# Mutating a minibinder against a Hymenobacter DUF3303 protein

The target is a DUF3303 domain-containing protein from Hymenobacter, possibly one domain of it: MTSCYTLTWFKEELAPRFAGFAVVYRSCGEGDFGTLERVEFESDALLGTLDFWSHDWLDVHVIDRVSVEERLNLFLGPDQETDKAQAIAALLGLL

The starting design is a 90-residue minibinder: MAKKKLKKKKVKAKNREEARKLLLEVKGELIEELKEEIERRKKAGEDIVPLIRSLQSAYAYYKPGEKEEVSEEYGERMVKEAMEEIEKLQ

A model of the two together, with the target as the first chain:
Amino acid sequence: MTSCYTLTWFKEELAPRFAGFAVVYRSCGEGDFGTLERVEFESDALLGTLDFWSHDWLDVHVIDRVSVEERLNLFLGPDQETDKAQAIAALLGLL
Amino acid sequence: MAKKKLKKKKVKAKNREEARKLLLEVKGELIEELKEEIERRKKAGEDIVPLIRSLQSAYAYYKPGEKEEVSEEYGERMVKEAMEEIEKLQ
């Protein structure tokens, strides 16, 4: 079963909202932990990642660049699609 | 609380379960050391961005209960690399 929140979805639907950020895409398709597609984003205020795991886990991690306090730290599973939508809305509210 | 010093550990694992356990343990210690060094650099006015990125990467590999296929060789290599990063922070 496949989540609709994927790297492809991010690039098509969400990336336009990150215009003021430096955005870097990384893939880790090797090793014993499975595969990871990561979006790293950075501004003068925030450092964050969106991790799209091969088993449909979504990890959202955003840190305040100055205080180093976590603004978001959410790890959501394959059956939490509504929670994923809420996490994305929360992320967009920080941008 | 007093700074915990990482003891030198043998990185040889008997099996995949032990390799996974060693990796998670040392990654947890790396996260603690990164947080301490970030705090020190913040107080000193030094650049913390590279360490925050290392912390975010370490969290990606430190997720309890994540399904895995950690080979003995992979686990031992990653433990060595994490221990080397810890030594650099000290």
């Amino acid at each position: 079963m496949t989540s609709c929140y994927t790297l492809t979805w991010f690039k098509e639907e969400l990336a336009p909202r990150f215009a003021g950020f430096a955005v870097v895409y990384r893939s880790c398709g090797e090793g014993d932990f499975g595969t990871l597609e990561r979006v790293e984003f950075e501004s003068d205020a925030l450092l964050g990642t969106l991790d799209f795991w091969s088993h449909d886990w979504l990890d959202v991690h955003v840190i305040d660049r100055v205080s180093v306090e976590e603004r978001l730290n959410l790890f959501l599973g394959p059956d939490q699609e509504t929670d994923k939508a809420q996490a994305i809305a929360a992320l967009l509210g920080l941008l | 609380m007093a700074k915990k010093k990482l003891k030198k550990k043998k990185v040889k694992a008997k099996n995949r379960e032990e390799a996974r356990k060693l990796l998670l343990e040392v990654k947890g210690e790396l996260i603690e050391e990164l947080k301490e060094e970030i705090e020190r650099r913040k107080k000193a006015g030094e650049d913390i961005v590279p360490l925050i990125r290392s912390l975010q990467s370490a969290y990606a590999y430190y997720k309890p209960g994540e399904k895995e296929e950690v080979s003995e060789e992979y686990g031992e290599r990653m433990v060595k690399e994490a221990m080397e990063e810890i030594e650099k922070l000290q």

The site spans several target strands and nearby loops. It mixes hydrophobic side chains (Phe33, Leu47, Trp53, Trp57, Ile63, Phe75) with charged and polar ones (Arg38, Glu40, Asp59, His61, Glu70, Asn73).

All structures and changes in binding here are computed, and none has been checked by measurement. Each design mutates the best one so far, the incumbent, and is compared with it.

## Leucine 23 to valine, lysine 63 to arginine

The binder's Leu23 lies in helix 1 and Lys63 in helix 2. The starting design has no reliable placement on the target, so neither has assignable contacts.

Predicted binding is stronger, and both mutations enter the incumbent. Arg63 forms a salt bridge with target Asp59, hydrogen-bonds to Asn73 and lies against Phe75, a setting suited to a long, positive side chain. Val23 makes no consistent target contact, but could act through the fold, so neither mutation earns sole credit.

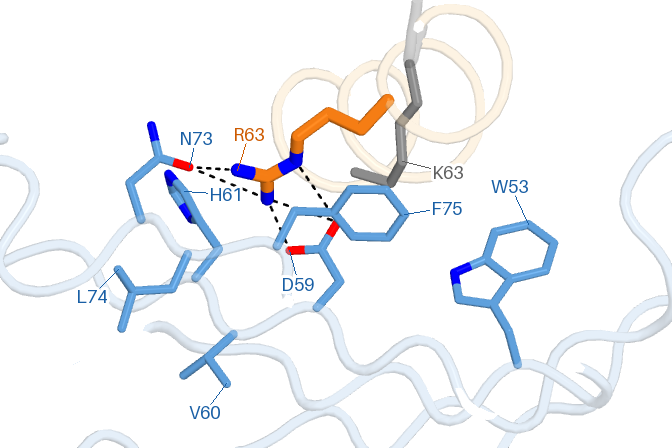
Lysine 63 to arginine near target Asp59, Asn73 and Phe75, with the old side chain gray, the new one orange and target residues blue. Dashes in these pictures mark polar contacts in a single prediction; the text goes by what most predictions agree on, which may be fewer bonds.

## Tyrosine 59 to glycine, lysine 67 to methionine, glutamate 69 to valine

In helix 2, Tyr59 rests on target His61 and hydrogen-bonds to Glu70, while Lys67 lies against target Trp57 and Phe75. The binder's loop residue Glu69 grazes target Phe33.

The combination is computed to be unfavorable, and its placement becomes uncertain. Glycine removes a ring and may loosen the helix, while methionine gives up a charge that could favor aromatic faces.

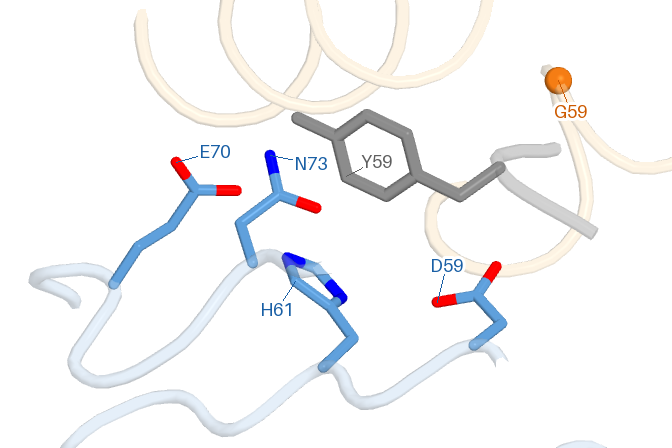
Tyrosine 59 to glycine, beside target His61 and Glu70.

## Arginine 53 to isoleucine, serine 57 to alanine, proline 64 to glutamate

All three sit in helix 2. Arg53 leans on target Glu40 and hydrogen-bonds to the backbone of Phe41 and Gly48. Ser57 hydrogen-bonds to target Arg38, and Pro64 nestles against target Phe33, Trp53 and Phe75.

This design is far inferior by the score, with no dependable binding geometry. Isoleucine and alanine cannot make those side-chain hydrogen bonds, and glutamate brings a charge to an aromatic patch. Any of these could contribute.

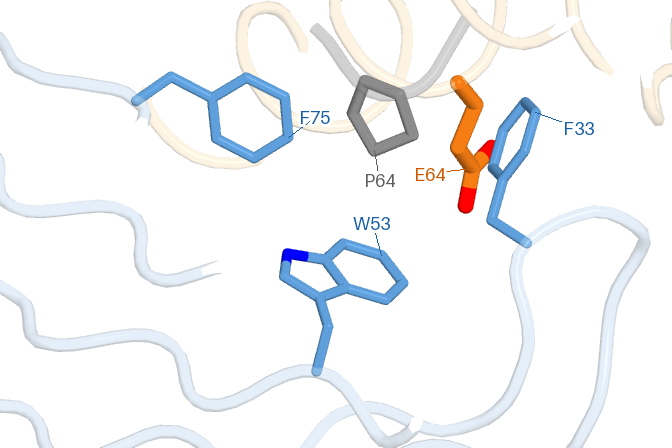
Proline 64 to glutamate, overlaid on the earlier design's pose with target Phe33, Trp53 and Phe75.

## Isoleucine 52 to phenylalanine, leucine 55 to phenylalanine

Ile52, in helix 2, fits against target Leu47 and Ile63. Nearby Leu55 has no lasting contact with the target.

Predicted binding is weaker, and the model cannot settle on a pose. The rings may crowd the interface or the binder's own core.

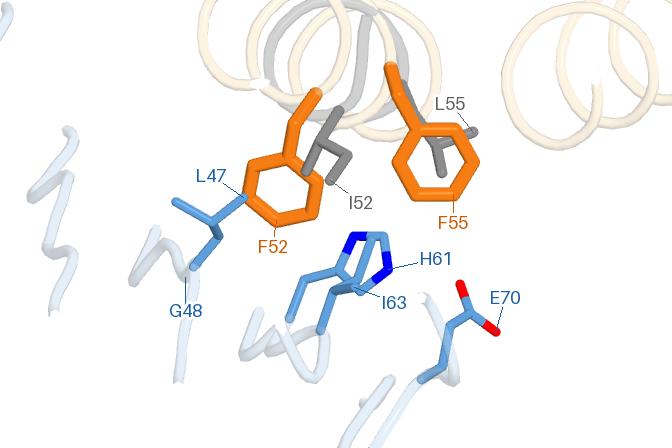
Isoleucine 52 and leucine 55 to phenylalanine, with target Leu47, His61 and Ile63.

## Glutamine 56 to leucine, tyrosine 74 to glutamate

Gln56, in helix 2, hydrogen-bonds to target His61 and the Leu47 backbone, touches Thr49, and bonds to Arg38 through its own backbone. In helix 3, Tyr74 covers the target loop of Gly31, Asp32 and Phe33.

The pair is predicted to be very damaging, leaving no trustworthy pose. Leucine lacks glutamine's amide, and glutamate replaces a ring with a charge that target Asp32 may repel.

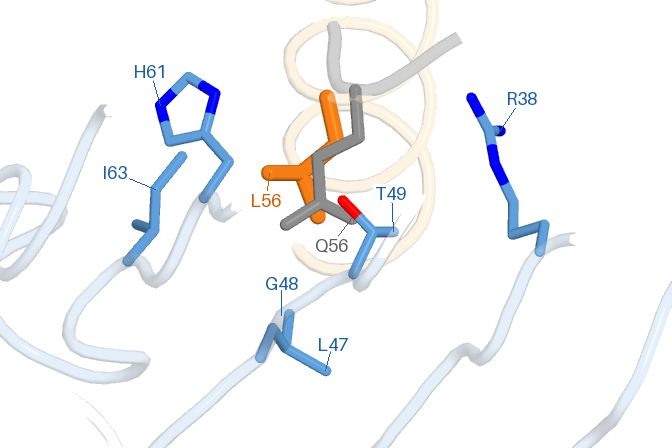
Glutamine 56 to leucine, among target Leu47, Thr49 and His61.

## Arginine 63 to phenylalanine, glutamate 69 to proline

The binder's Arg63 engages target Asp59, Asn73 and Phe75, whereas Glu69 only brushes target Phe33.

Predicted binding is much weaker, and the docking becomes unclear. Phenylalanine cannot form the salt bridge, a plausible cause, although proline may also distort the binder's loop.

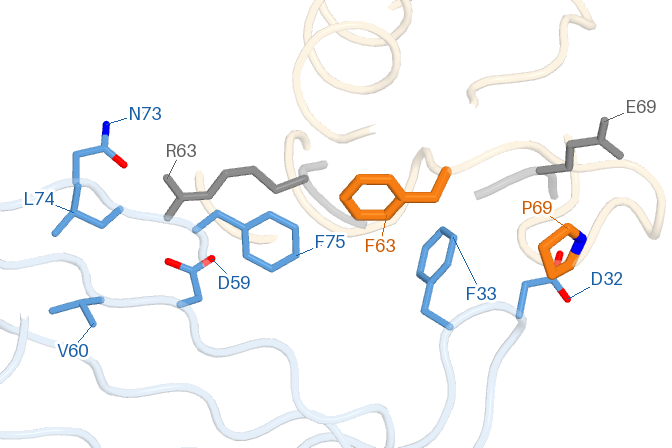
Arginine 63 to phenylalanine and glutamate 69 to proline, overlaid on the earlier pose with target Phe33, Asp59 and Phe75.

## Arginine 53 to alanine

This mutation shortens the binder side chain that reaches past target Glu40 to the backbone of Phe41 and Gly48.

On its own it is computed to be highly unfavorable, and no convincing pose remains. Arginine's reach and hydrogen-bond donors probably anchor this part of helix 2, and a methyl group offers neither.

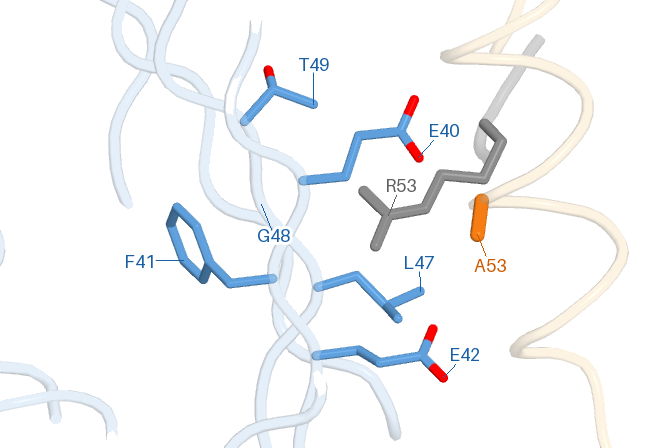
Arginine 53 to alanine, facing target Glu40, Phe41 and Gly48.

## Arginine 53 to leucine, valine 70 to arginine, tyrosine 74 to valine

Arg53 bonds to the target backbone at Phe41 and Gly48. The binder's Val70, in a loop, and Tyr74 both touch target Phe33.

The result is far inferior by the score and cannot be placed reliably. Leucine lacks the same donors as alanine, and the other mutations may disturb packing around target Phe33.

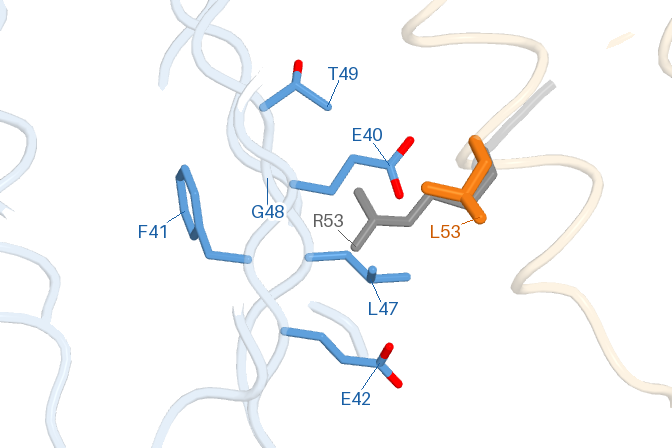
Arginine 53 to leucine, with target Glu40, Phe41 and Gly48.

## Valine 49 to phenylalanine, alanine 60 to isoleucine

Both lie in helix 2. Val49 meets target Leu47, and Ala60 sits just within reach of target Leu36, Arg38, Asp51, Trp53 and Asp59.

The mutations are predicted to be severely damaging, and the pose is no longer defined. Ala60's many faint contacts suggest a tight space, so extra bulk there, or at position 49, may push the helix away.

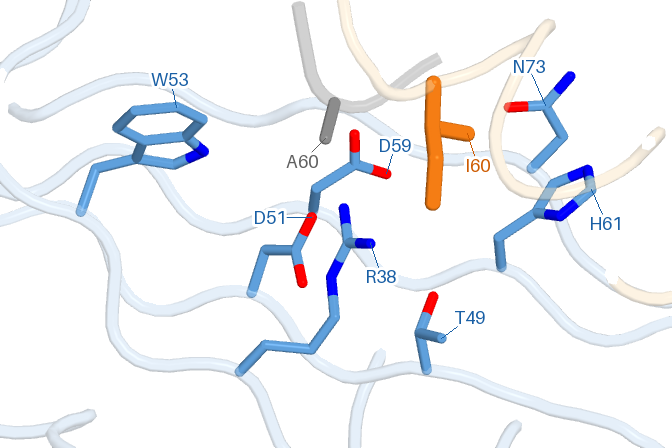
Alanine 60 to isoleucine, amid target Arg38, Asp51, Trp53 and Asp59.

## Glutamine 56 to arginine

The binder's Gln56 lies against target Thr49 and hydrogen-bonds to His61 and the Leu47 backbone.

Predicted binding is far weaker, with no credible placement. Glutamine's compact amide can both donate and accept hydrogen bonds. Arginine is longer and only donates, so it probably fits this spot poorly.

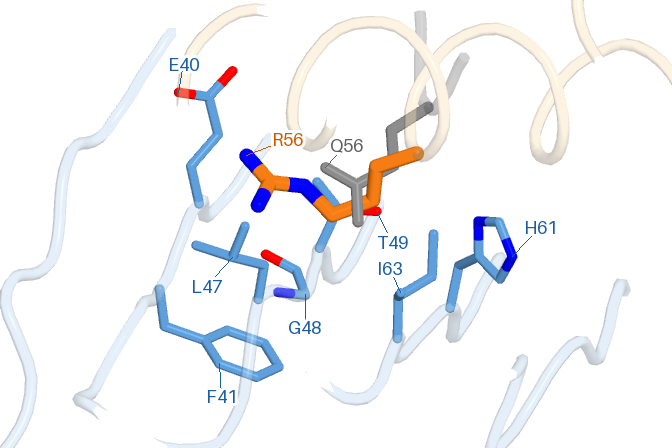
Glutamine 56 to arginine, near target Leu47, Thr49 and His61.

## Glycine 65 to alanine

Gly65, late in the binder's helix 2, makes only glancing contact with target Phe33.

The mutation is predicted to be highly advantageous and joins the incumbent. Ala65 still just skims that ring, while elsewhere binder Lys35 gains a salt bridge with target Glu70. Local contacts do not explain so large a gain. Alanine favors helices more than glycine does and may steady the binding surface.

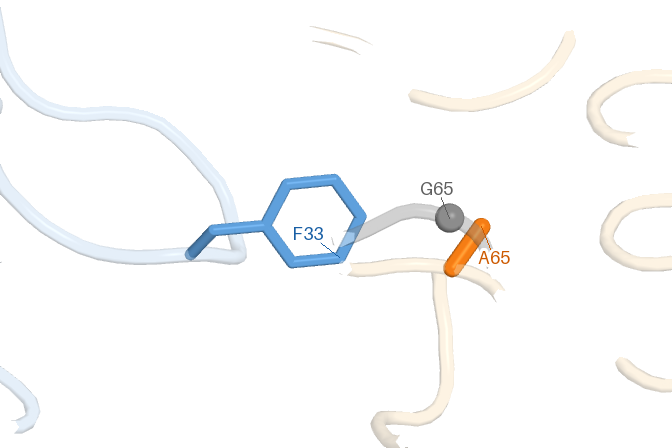
Glycine 65 to alanine, beside target Phe33.

## Tyrosine 59 to asparagine, arginine 63 to glutamine, lysine 67 to phenylalanine

These positions run along one face of helix 2. Tyr59 now rests on target His61 and Asn73, Arg63 pairs with target Asp59, and Lys67 lies across target Trp57 and Phe75.

The trio is computed to be strongly unfavorable, and confidence in the pose disappears. Losing a ring and two positive charges probably strips away several complementary contacts at once.

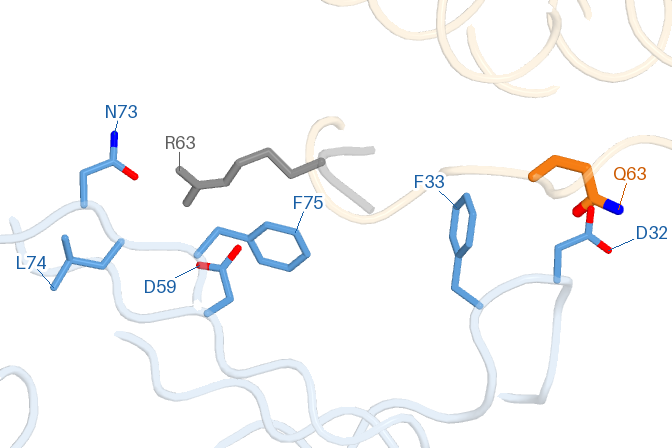
Arginine 63 to glutamine, overlaid on the earlier pose with target Asp59, Asn73 and Phe75.

## Arginine 53 to tyrosine

In this incumbent, Arg53 contacts target Glu40 and Leu47 and keeps its bonds to the Phe41 and Gly48 backbone.

Predicted binding is much weaker, though a pose survives. Tyr53 retains only the Glu40 contact. Elsewhere, binder Tyr59, Tyr61 and Arg77 gain contacts, while Lys35 and Lys42 lose some. The ring apparently supplies packing but cannot replace arginine's hydrogen bonds.

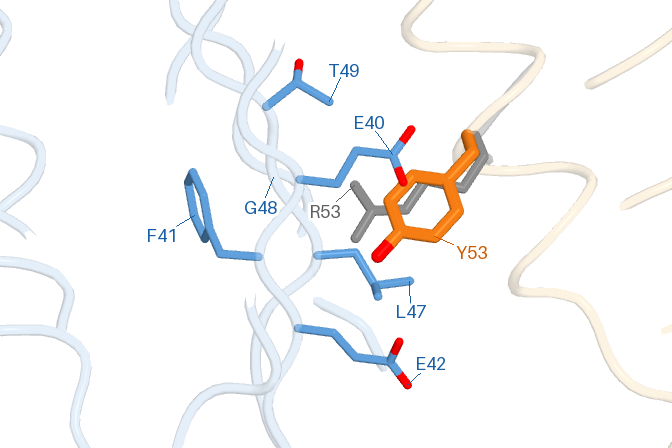
Arginine 53 to tyrosine, opposite target Glu40, Phe41 and Gly48.

## Glutamate 69 to aspartate

Glu69 sits in the loop after helix 2, at the fringe of target Phe33.

The mutation is predicted to be tolerated, with essentially no change, and the incumbent stays. Asp69 lightly brushes target Asp32 and Phe33. Shortening a peripheral side chain while keeping its charge seems to matter little.

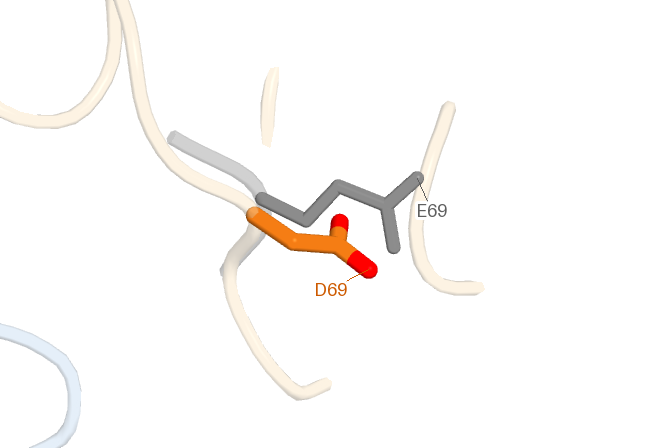
Glutamate 69 to aspartate, with no target residue close enough to draw.

## Arginine 53 to leucine, glutamine 56 to arginine, arginine 63 to tyrosine

Arg53 and Gln56 hydrogen-bond to the target backbone around Leu47 and Gly48, and Arg63 forms the salt bridge to target Asp59.

By the score this design is far inferior, and its position on the target is unresolved. Three polar anchors change together, and the new arginine apparently cannot compensate for the two removed.

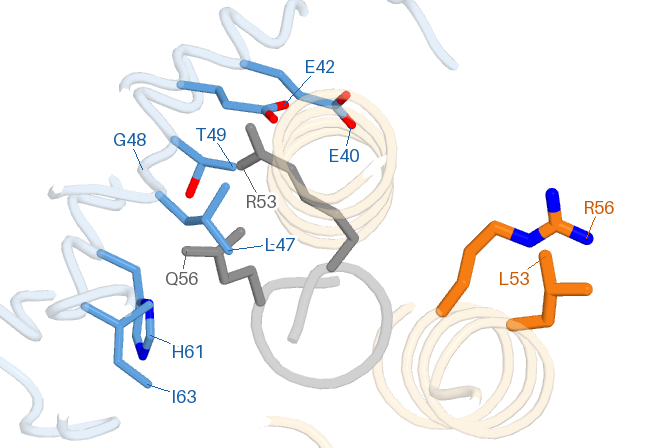
Glutamine 56 to arginine and arginine 53 to leucine, overlaid on the earlier pose with target Glu40, Leu47 and His61.

## Proline 64 to glutamate

The binder's Pro64 sits against the aromatic cluster of target Phe33, Trp53 and Phe75.

This mutation is computed to be unfavorable. Glu64 keeps those partners and adds target Trp57, and binder Tyr61 also gains aromatic contacts. Binder Gln56 gains target Ile63 but loses Arg38 and Gly48, and the Lys35 salt bridge goes. Shielding a carboxylate from water among rings may cost more than the added packing returns.

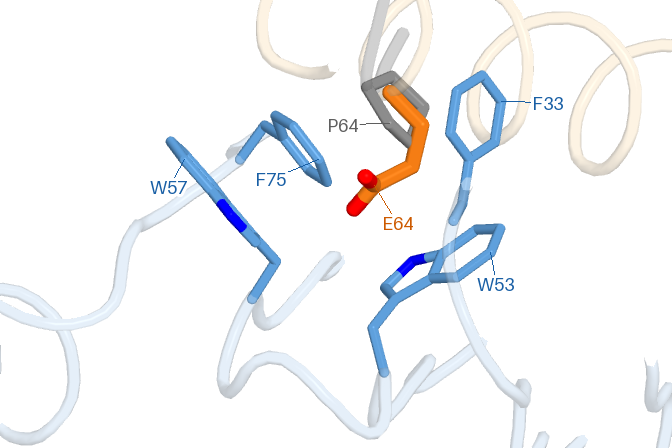
Proline 64 to glutamate, among target Phe33, Trp53, Trp57 and Phe75.

## Serine 57 to asparagine, arginine 63 to lysine, proline 64 to glutamine

Ser57 hydrogen-bonds to target Arg38, Arg63 engages target Asp59, Asn73 and Phe75, and Pro64 faces the aromatic cluster.

Predicted binding is stronger, and all three mutations are kept. Asn57 and Lys63 preserve their predecessors' contacts, with lysine also packing against target Asn73. Gln64 meets the same rings as proline, without glutamate's charge, and may suit the helix better, though its contribution is not isolated.

Elsewhere, binder Gln56 and Tyr59 gain packing, while the Lys35 salt bridge and contacts from Lys42 and the Gln56 backbone are lost. That bridge therefore looks dispensable, and lysine's return suggests position 63 does not specifically need arginine.

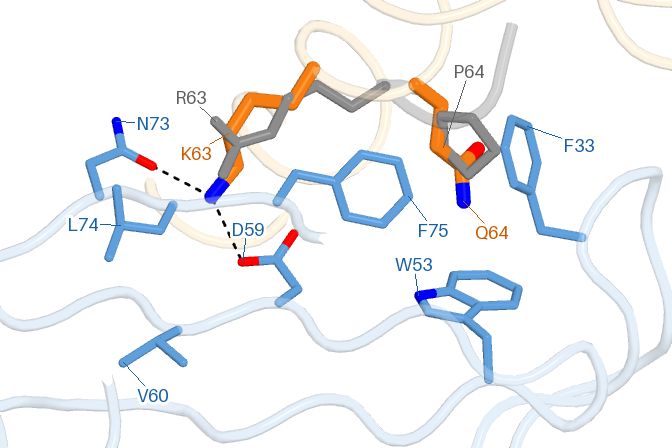
Arginine 63 to lysine and proline 64 to glutamine, with target Phe33, Trp53, Asp59 and Phe75.

## The resulting binder

This last incumbent is the best design overall: MAKKKLKKKKVKAKNREEARKLVLEVKGELIEELKEEIERRKKAGEDIVPLIRSLQNAYAYYKQAEKEEVSEEYGERMVKEAMEEIEKLQ

It differs from the start at Val23, Asn57, Gln64 and Ala65. Its predicted binding is far stronger, and its interface is modelled with confidence.

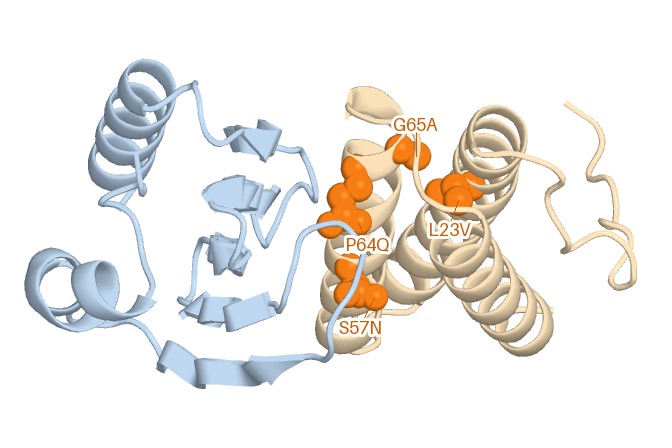
The final complex, with the target pale blue, the binder pale orange and side chains that differ from the start as orange spheres.

## What this target wants from a binder

The predictions favor an interface carried by helix 2. Single mutations give the clearest evidence: arginine at binder position 53 to reach the target backbone, glutamine at 56 beside target His61, and alanine over glycine at 65.

Combined mutations and modelled contacts support the rest less directly. They favor lysine or arginine at 63 for target Asp59, and serine or asparagine at 57 for target Arg38. Aliphatic Val49 and Ile52 suit target Leu47, while position 60 seems best kept small. Tyr59 suits target His61 and Glu70, and Tyr74 covers the target's Phe33 loop. Neutral Gln64 and the long side chain of Lys67 meet the target's aromatic cluster.

The changes to avoid, by these predictions, are hydrophobic replacements for the polar anchors, arginine at 56, added bulk on the helix's close-fitting face and a negative charge at 64.